# Nanobody substitutions against UPF0102 protein D5S17_23030

The target was UPF0102 protein D5S17_23030 from Pseudonocardiaceae.

Target sequence: MTTTATAELGTAGEQLATDHLTGHGMVILARNWRGRNGELDVIATDGDQLIVCEVKTRRAATVALPEDAVDDAKARRIRTLAQEWLDSHGLNACAVRYDIIAIIWPPDGTPQLRHIEEAF

Starting nanobody, numbered sequentially along the chain: EVQLQESGGGLVQAGGSLRLSCAASGSSVKDNFQGWYRQAPGKQREVVAVIFKDGIIYYVDSVKGRFTISRDNAKNTVYLQMNSLKPEDTAVYYCNVLRGFNFSRQEWGKGTLVTVSS

In silico complex, binder last:
């Protein structure tokens, strides 16, 4: 898989994830938002809370671990970035939910999407 | 079922102002999540401003300080006051009432065109 092919897969996966979120009644507020120490993939809302969604896309499932895991260090980074975003928009009182969207997109197949709500 | 009608668009010189209206029927705006969105030619529809159910307001950075979203529950109408308009604000503007899990239906109106000339 070339670097360009990897970037195209990630972009396609994020588009699929945002289409999924909007199809379920959410509004996308930001994509690929860069804070001081990292990036948030998708920031959305259902009108009651902020939903910060990590998007993971790959060509095939592995047999090792669920592709949907976020380790404790990354979870802490994501929460810190989410607070930074909230501060920058005056939304500090807004509740936040952290989701994972895991996509398996075979080269010649239909992508399969799993949306894990409140994943961390 | 919600029916939405946007109005108030038009041609305006840079630095000017417009007030957009979104009249809703079939559902009350006071109990719903509402927003204004825009789509410039060749671009995806993007959020402009959102009123959360609890009254917290979000504005995208490019319009913060220039645009004000509000609602009039008695008239069942949401407004977008647009001041200090710039050519990059040119787009079709849409309003929407976000309600739960059924957002994919015909919840978008025709929109109202705003053209800002330099």
């Amino acid at each position: 898989m070339t670097t360009t092919a990897t970037a195209e897969l990630g972009t396609a996966g994020e588009q699929l994830a945002t289409d999924h979120l909007t199809g379920h009644g959410m509004v996308i507020l930001a994509r690929n938002w860069r804070g001081r120490n990292g990036e948030l993939d998708v920031i959305a809302t259902d009108g009651d809370q902020l939903i910060v969604c990590e998007v993971k896309t790959r060509r095939a499932a592995t047999v090792a671990l669920p592709e949907d895991a976020v380790d404790d260090a990354k979870a802490r980074r994501i929460r810190t970035l989410a607070q930074e975003w909230l501060d920058s928009h005056g939304l500090n009182a807004c509740a936040v939910r952290y989701d994972i969207i895991a996509i398996i997109w075979p080269p010649d197949g239909t992508p399969q999407l799993r949306h894990i709500e409140e994943a961390f | 079922e919600v029916q939405l009608q946007e109005s108030g668009g038009g041609l305006v010189q840079a630095g000017g102002s417009l007030r957009l209206s979104c009249a809703a029927s079939g559902s009350s705006v006071k109990d719903n999540f509402q927003g204004w969105y825009r789509q410039a030619p060749g671009k995806q529809r993007e959020v402009v401003a959102v009123i959360f159910k609890d009254g917290i307001i979000y504005y995208v950075d490019s319009v913060k300080g220039r645009f004000t979203i509000s609602r009039d529950n008695a008239k069942n109408t949401v407004y977008l006051q647009m001041n200090s308009l710039k050519p990059e604000d040119t787009a079709v503007y849409y309003c929407n009432v976000l309600r739960g899990f059924n957002f994919s239906r015909q919840e978008w109106g025709k929109g109202t065109l705003v053209t800002v000339s330099s």

All structures and binding effects here were computed, and only experiments could confirm them.

## CDR2 and its neighbours

In round 1, with glutamine in place of the binder's Tyr58, predicted binding suffered greatly. The tyrosine had hydrogen-bonded to the backbone of target Leu29 and rested against Leu29, Trp85, His89 and Leu91. The variant had no reliable bound pose, perhaps because glutamine covered this largely hydrophobic patch poorly.

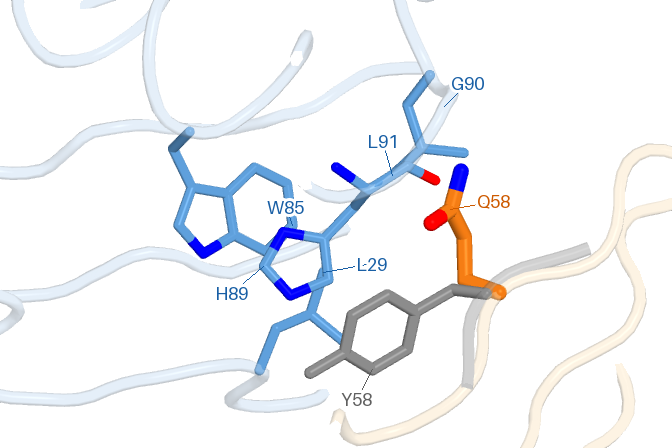
Glutamine (orange) in place of Tyr58 (gray), laid onto the earlier pose, with target Leu29, Trp85, His89 and Leu91 (blue). Here and below, any dashes link polar atoms that lie close in one sampled model; some don't hold up in repeat predictions, and the text doesn't count them.

In round 2, with asparagine in place of Asp54, the complex was predicted to form more readily. Neither residue touched the target steadily, so the contacts did not explain the gain. Asn54 was carried forward.

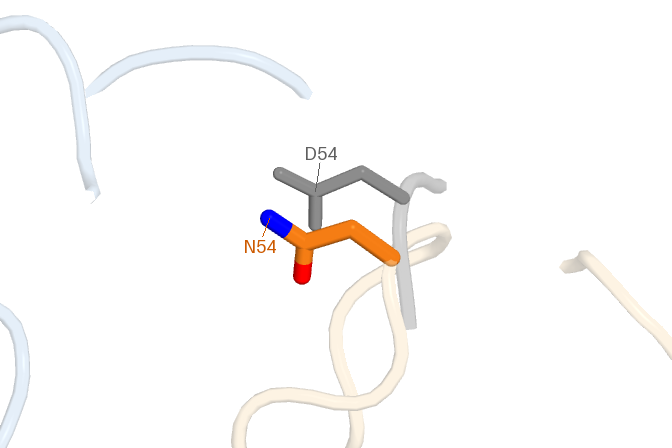
Asparagine in place of Asp54, with no target residue near enough to draw.

Round 3's variant, with tyrosine in place of Lys53, was a worse predicted binder than the best design so far. Tyrosine lay against target Gly47 and Asp48, and its backbone hydrogen-bonded to that of Gly47. These contacts apparently could not replace lysine's salt bridge to Asp48.

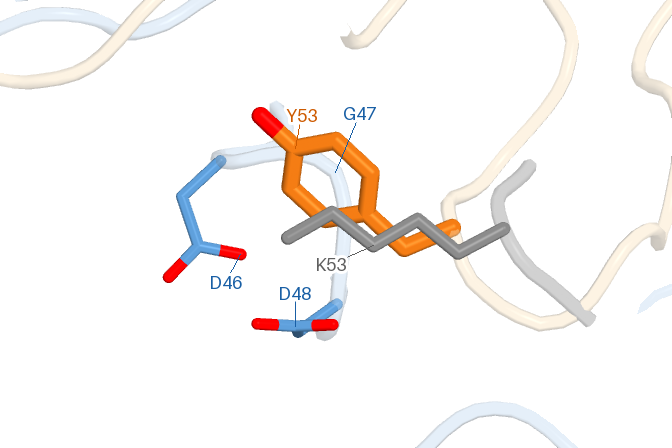
Tyrosine in place of Lys53, beside target Asp46, Gly47 and Asp48.

Round 4 put asparagine in place of both Tyr58 and Gly100, and modelled binding fell sharply. No dependable pose emerged. Gly100 had only grazed target Gly25, so losing the tyrosine's extensive contacts was the likelier cause, although neither substitution was tested alone.

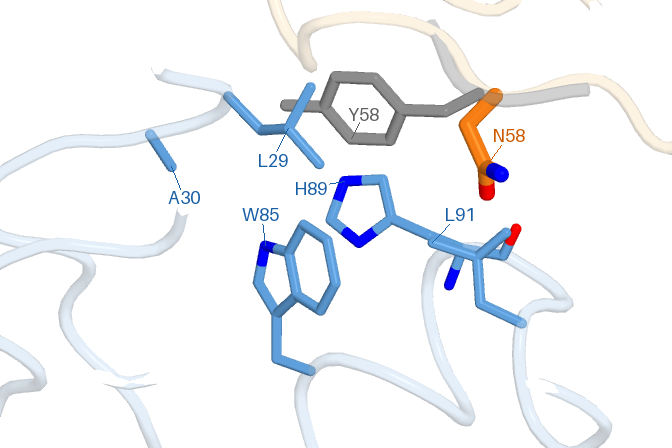
Asparagine in place of Tyr58, laid onto the earlier pose, near target Leu29, Trp85, His89 and Leu91.

With arginine in place of both Lys53 and Phe101 in round 5, the complex was expected to form more readily. Arg53 kept the salt bridge to target Asp48, and added packing against Gly47 and Asp48 and a hydrogen bond to the Gly47 backbone. Phe101 had merely brushed target Gly25 and Met26, whereas Arg101 also paired with Asp48. Positive charge plausibly suited this acidic loop, but the credit could not be divided. Both arginines were kept.

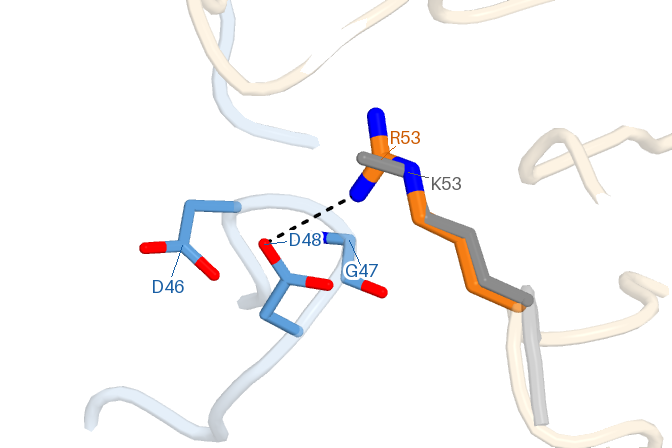
Arginine in place of Lys53, beside target Asp46, Gly47 and Asp48.

## Around target Thr45 to Asp48

The round 6 variant, with methionine in place of Phe52 and glutamate in place of Gln106, was predicted to bind about as well as the best design so far. Phe52's packing against target Thr45, Leu50 and Leu91 gave way to glancing contacts, and position 106 lost its faint ones. New contacts elsewhere, including a hydrogen bond from binder Asp61 to target Trp33, may have compensated. Neither substitution was kept.

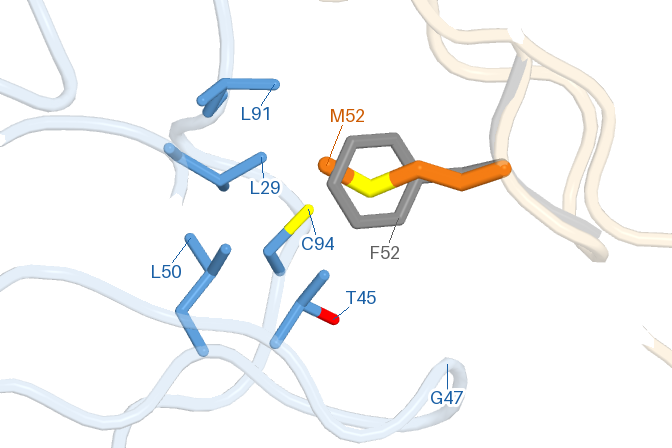
Methionine in place of Phe52, near target Thr45, Leu50, Leu91 and Cys94.

In round 7, with tyrosine in place of Phe33 and asparagine in place of Gln106, predicted binding suffered. Phe33 had covered target Val27, Thr45 and Gly47. Tyrosine hydrogen-bonded to the target's Gly25 backbone and met Asp46 and Gly47, but left Val27 and Thr45. Position 106 remained marginal, making position 33 the likelier cause.

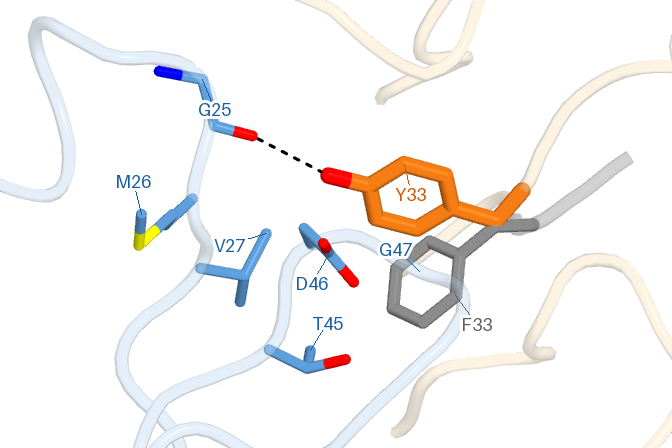
Tyrosine in place of Phe33, near target Gly25, Val27, Thr45 and Gly47.

With histidine in place of Arg53 and glutamine in place of Leu98 in round 8, the modelled complex formed less readily. Histidine, usually neutral, offered target Asp48 a hydrogen bond instead of a salt bridge, while Gln98 lost leucine's contact with target Asp46. Either loss could have mattered.

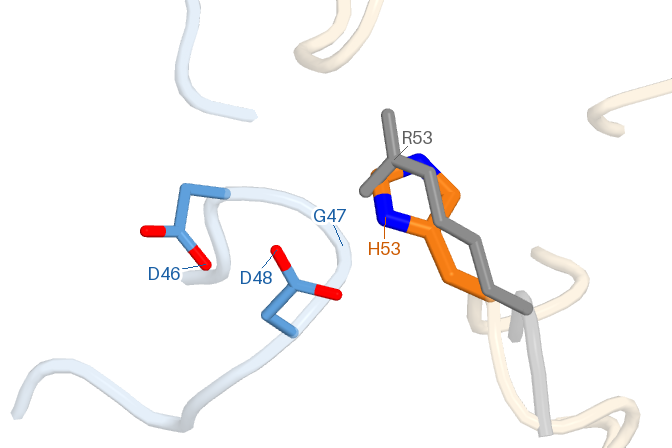
Histidine in place of Arg53, beside target Asp46, Gly47 and Asp48.

## The patch around target Trp85 and Leu91

Round 9's variant, with leucine in place of Tyr58, was computed to bind worse than the best design so far. Leucine still met target Trp85, His89 and Leu91, but lost both the packing and the backbone hydrogen bond at Leu29. A hydrophobic side chain seemed to do only part of tyrosine's job.

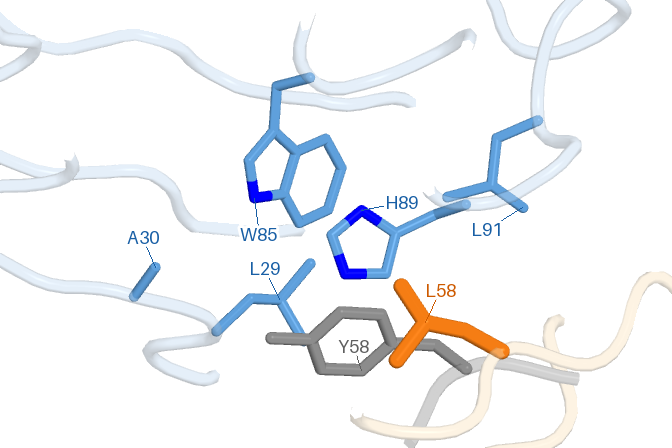
Leucine in place of Tyr58, near target Leu29, Trp85, His89 and Leu91.

In round 10, with tryptophan in place of Ile56 and valine in place of Tyr58, predicted binding was about unchanged. Valine reached only target Trp85 and His89, but tryptophan extended isoleucine's contact with target Leu91 to Ala93 and Cys94. The large ring may have offset the loss of tyrosine. The pair was not carried forward.

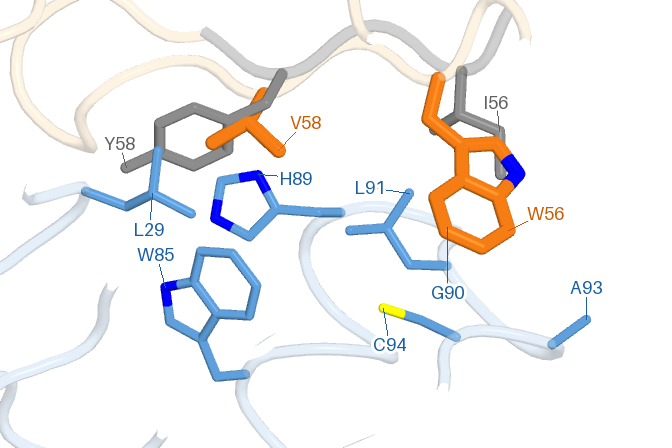
Tryptophan in place of Ile56 and valine in place of Tyr58, near target Trp85, His89, Leu91, Ala93 and Cys94.

## CDR1 and CDR3 beside the acidic loop

With tyrosine in place of Phe33 as round 11's only substitution, the complex was predicted to form less readily. The hydrogen bond to the target's Gly25 backbone appeared again and Val27 stayed in contact, but Thr45 did not. As in round 7, binder Phe52 also left target Leu50 and Leu91. Accommodating the hydroxyl apparently cost more in packing than its hydrogen bond returned.

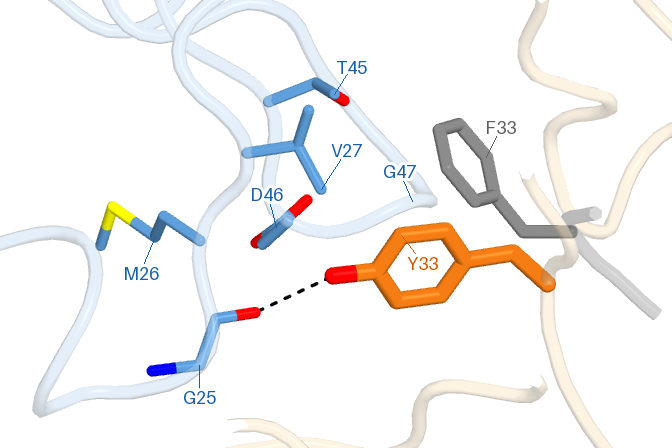
Tyrosine in place of Phe33, with target Gly25, Val27, Thr45 and Asp46.

The round 12 variant, with histidine in place of Arg101, was about as good a predicted binder as the best design so far. A hydrogen bond replaced the salt bridge to target Asp48, suggesting that a full charge was dispensable at this position. Arg101 stayed.

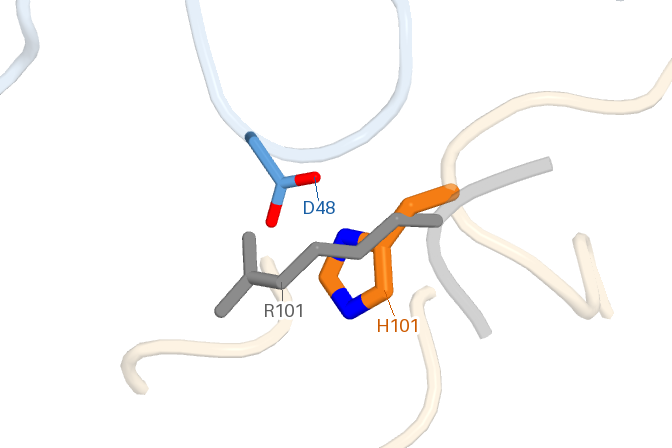
Histidine in place of Arg101, beside target Asp48.

In round 13, with histidine in place of Phe33, computed binding suffered badly. The variant could not be placed on the target with confidence. The smaller, more polar ring was probably a poor match for the nonpolar surfaces of target Val27 and Thr45.

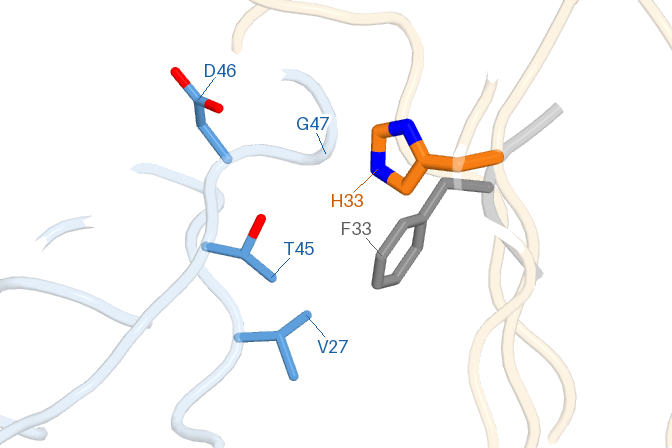
Histidine in place of Phe33, near target Val27, Thr45, Asp46 and Gly47.

## Across CDR2 and CDR3

With serine in place of Tyr58 and valine in place of Leu98 in round 14, the complex was expected to form far less readily. No trustworthy pose was found. Serine was probably too small and polar for tyrosine's patch, though shortening Leu98, which had touched target Asp46, may have contributed.

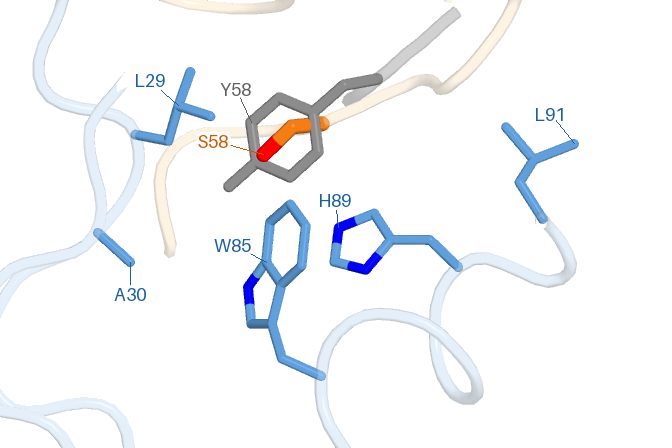
Serine in place of Tyr58, near target Leu29, Trp85, His89 and Leu91.

Round 15's variant, with tyrosine in place of Arg53 and valine in place of Tyr58, was a far worse predicted binder than the best design so far. It too lacked a reliable pose. The charge facing target Asp48 was gone, and unlike in round 10, there was no Trp56 that might make up for the small valine.

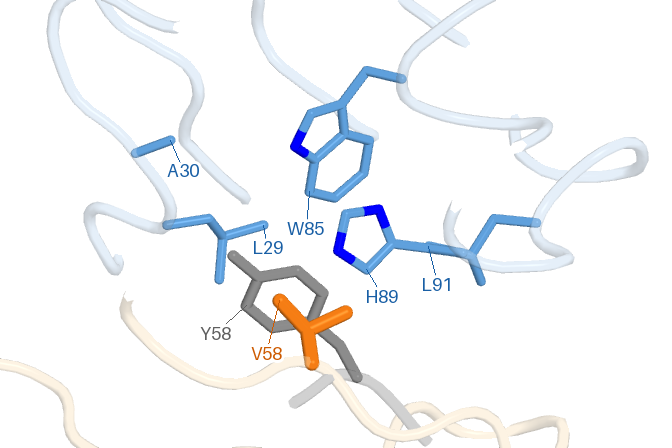
Valine in place of Tyr58, near target Leu29, Trp85, His89 and Leu91.

Round 16 put tyrosine in place of both Arg53 and Ile56, and predicted binding dropped steeply. Tyr56 kept the contact with target Leu91 and added Ala93, but Tyr53 gave up the salt bridge to target Asp48. Round 3 pointed to position 53 as a cause, without clearing Tyr56.

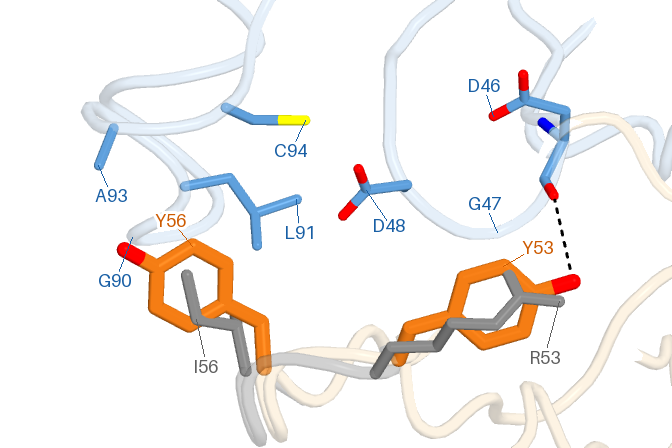
Tyrosine in place of Arg53 and Ile56, near target Gly47, Asp48, Leu91 and Ala93.

With aspartate in place of Arg53 in round 17, the modelled complex formed far less readily. The salt bridge and packing vanished, leaving only a backbone hydrogen bond with target Gly47. The negative side chain was probably also repelled by target Asp46 and Asp48.

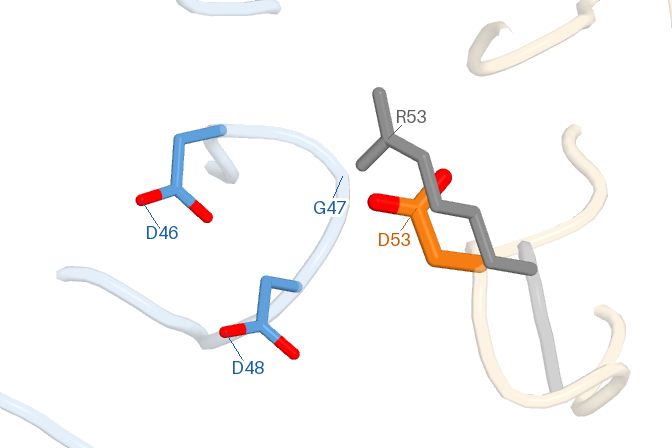
Aspartate in place of Arg53, beside target Asp46, Gly47 and Asp48.

The round 18 variant, with phenylalanine in place of Ile56 and asparagine in place of Phe103, was a better predicted binder than the best design so far. Phe56 spread from target Leu91 onto Ala93 and Cys94. Phe103 had leaned on target His24, whereas Asn103 sat against Gly25 and hydrogen-bonded to the backbones of target Gly25 and Asp46. Broader hydrophobic cover, the new polar bonds or both could have helped. Both substitutions were kept.

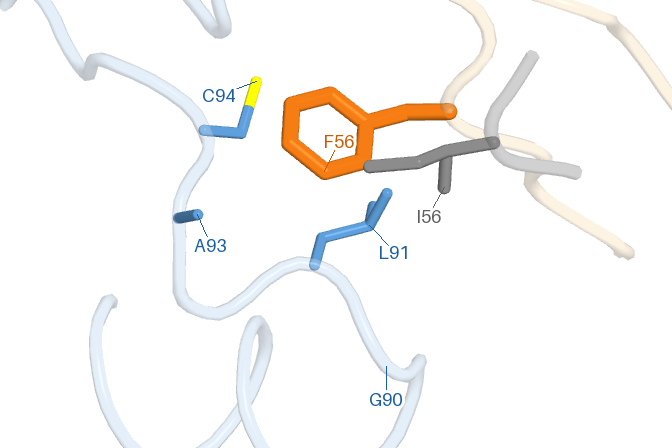
Phenylalanine in place of Ile56, near target Leu91, Ala93 and Cys94.

## The whole interface

The best design overall came from round 18 and carried Arg53, Asn54, Phe56, Arg101 and Asn103. It was predicted to bind far better than the starting nanobody, through a confidently modelled interface.

Final sequence: EVQLQESGGGLVQAGGSLRLSCAASGSSVKDNFQGWYRQAPGKQREVVAVIFRNGFIYYVDSVKGRFTISRDNAKNTVYLQMNSLKPEDTAVYYCNVLRGRNNSRQEWGKGTLVTVSS

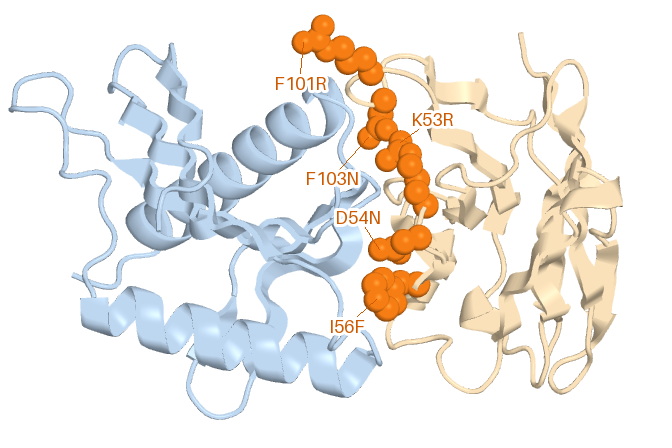
The final complex, with the target pale blue, the binder pale orange and the side chains that differ from the start as orange spheres.

The predictions favored an interface carried by binder positions 33, 53 and 58. Position 33 did best with phenylalanine over target Val27, Thr45 and Gly47. Position 53 called for a positive side chain facing target Asp48, arginine in the best design. Position 58 did best with tyrosine, which covered target Trp85, His89 and Leu91 while hydrogen-bonding to the Leu29 backbone.

They also favored, as a pair, phenylalanine at 56 reaching target Ala93 and Cys94 and asparagine at 103 bonding to the target backbone. Asparagine was preferred to aspartate at 54 despite making no steady contact. Position 101 accepted arginine or histidine and was not among the final design's main contacts.

The choices predicted to weaken binding were more polar rings at 33, neutral or acidic residues at 53, and smaller side chains at 58, especially polar ones. Losing Tyr58 was tolerated only when valine there was accompanied by tryptophan at 56.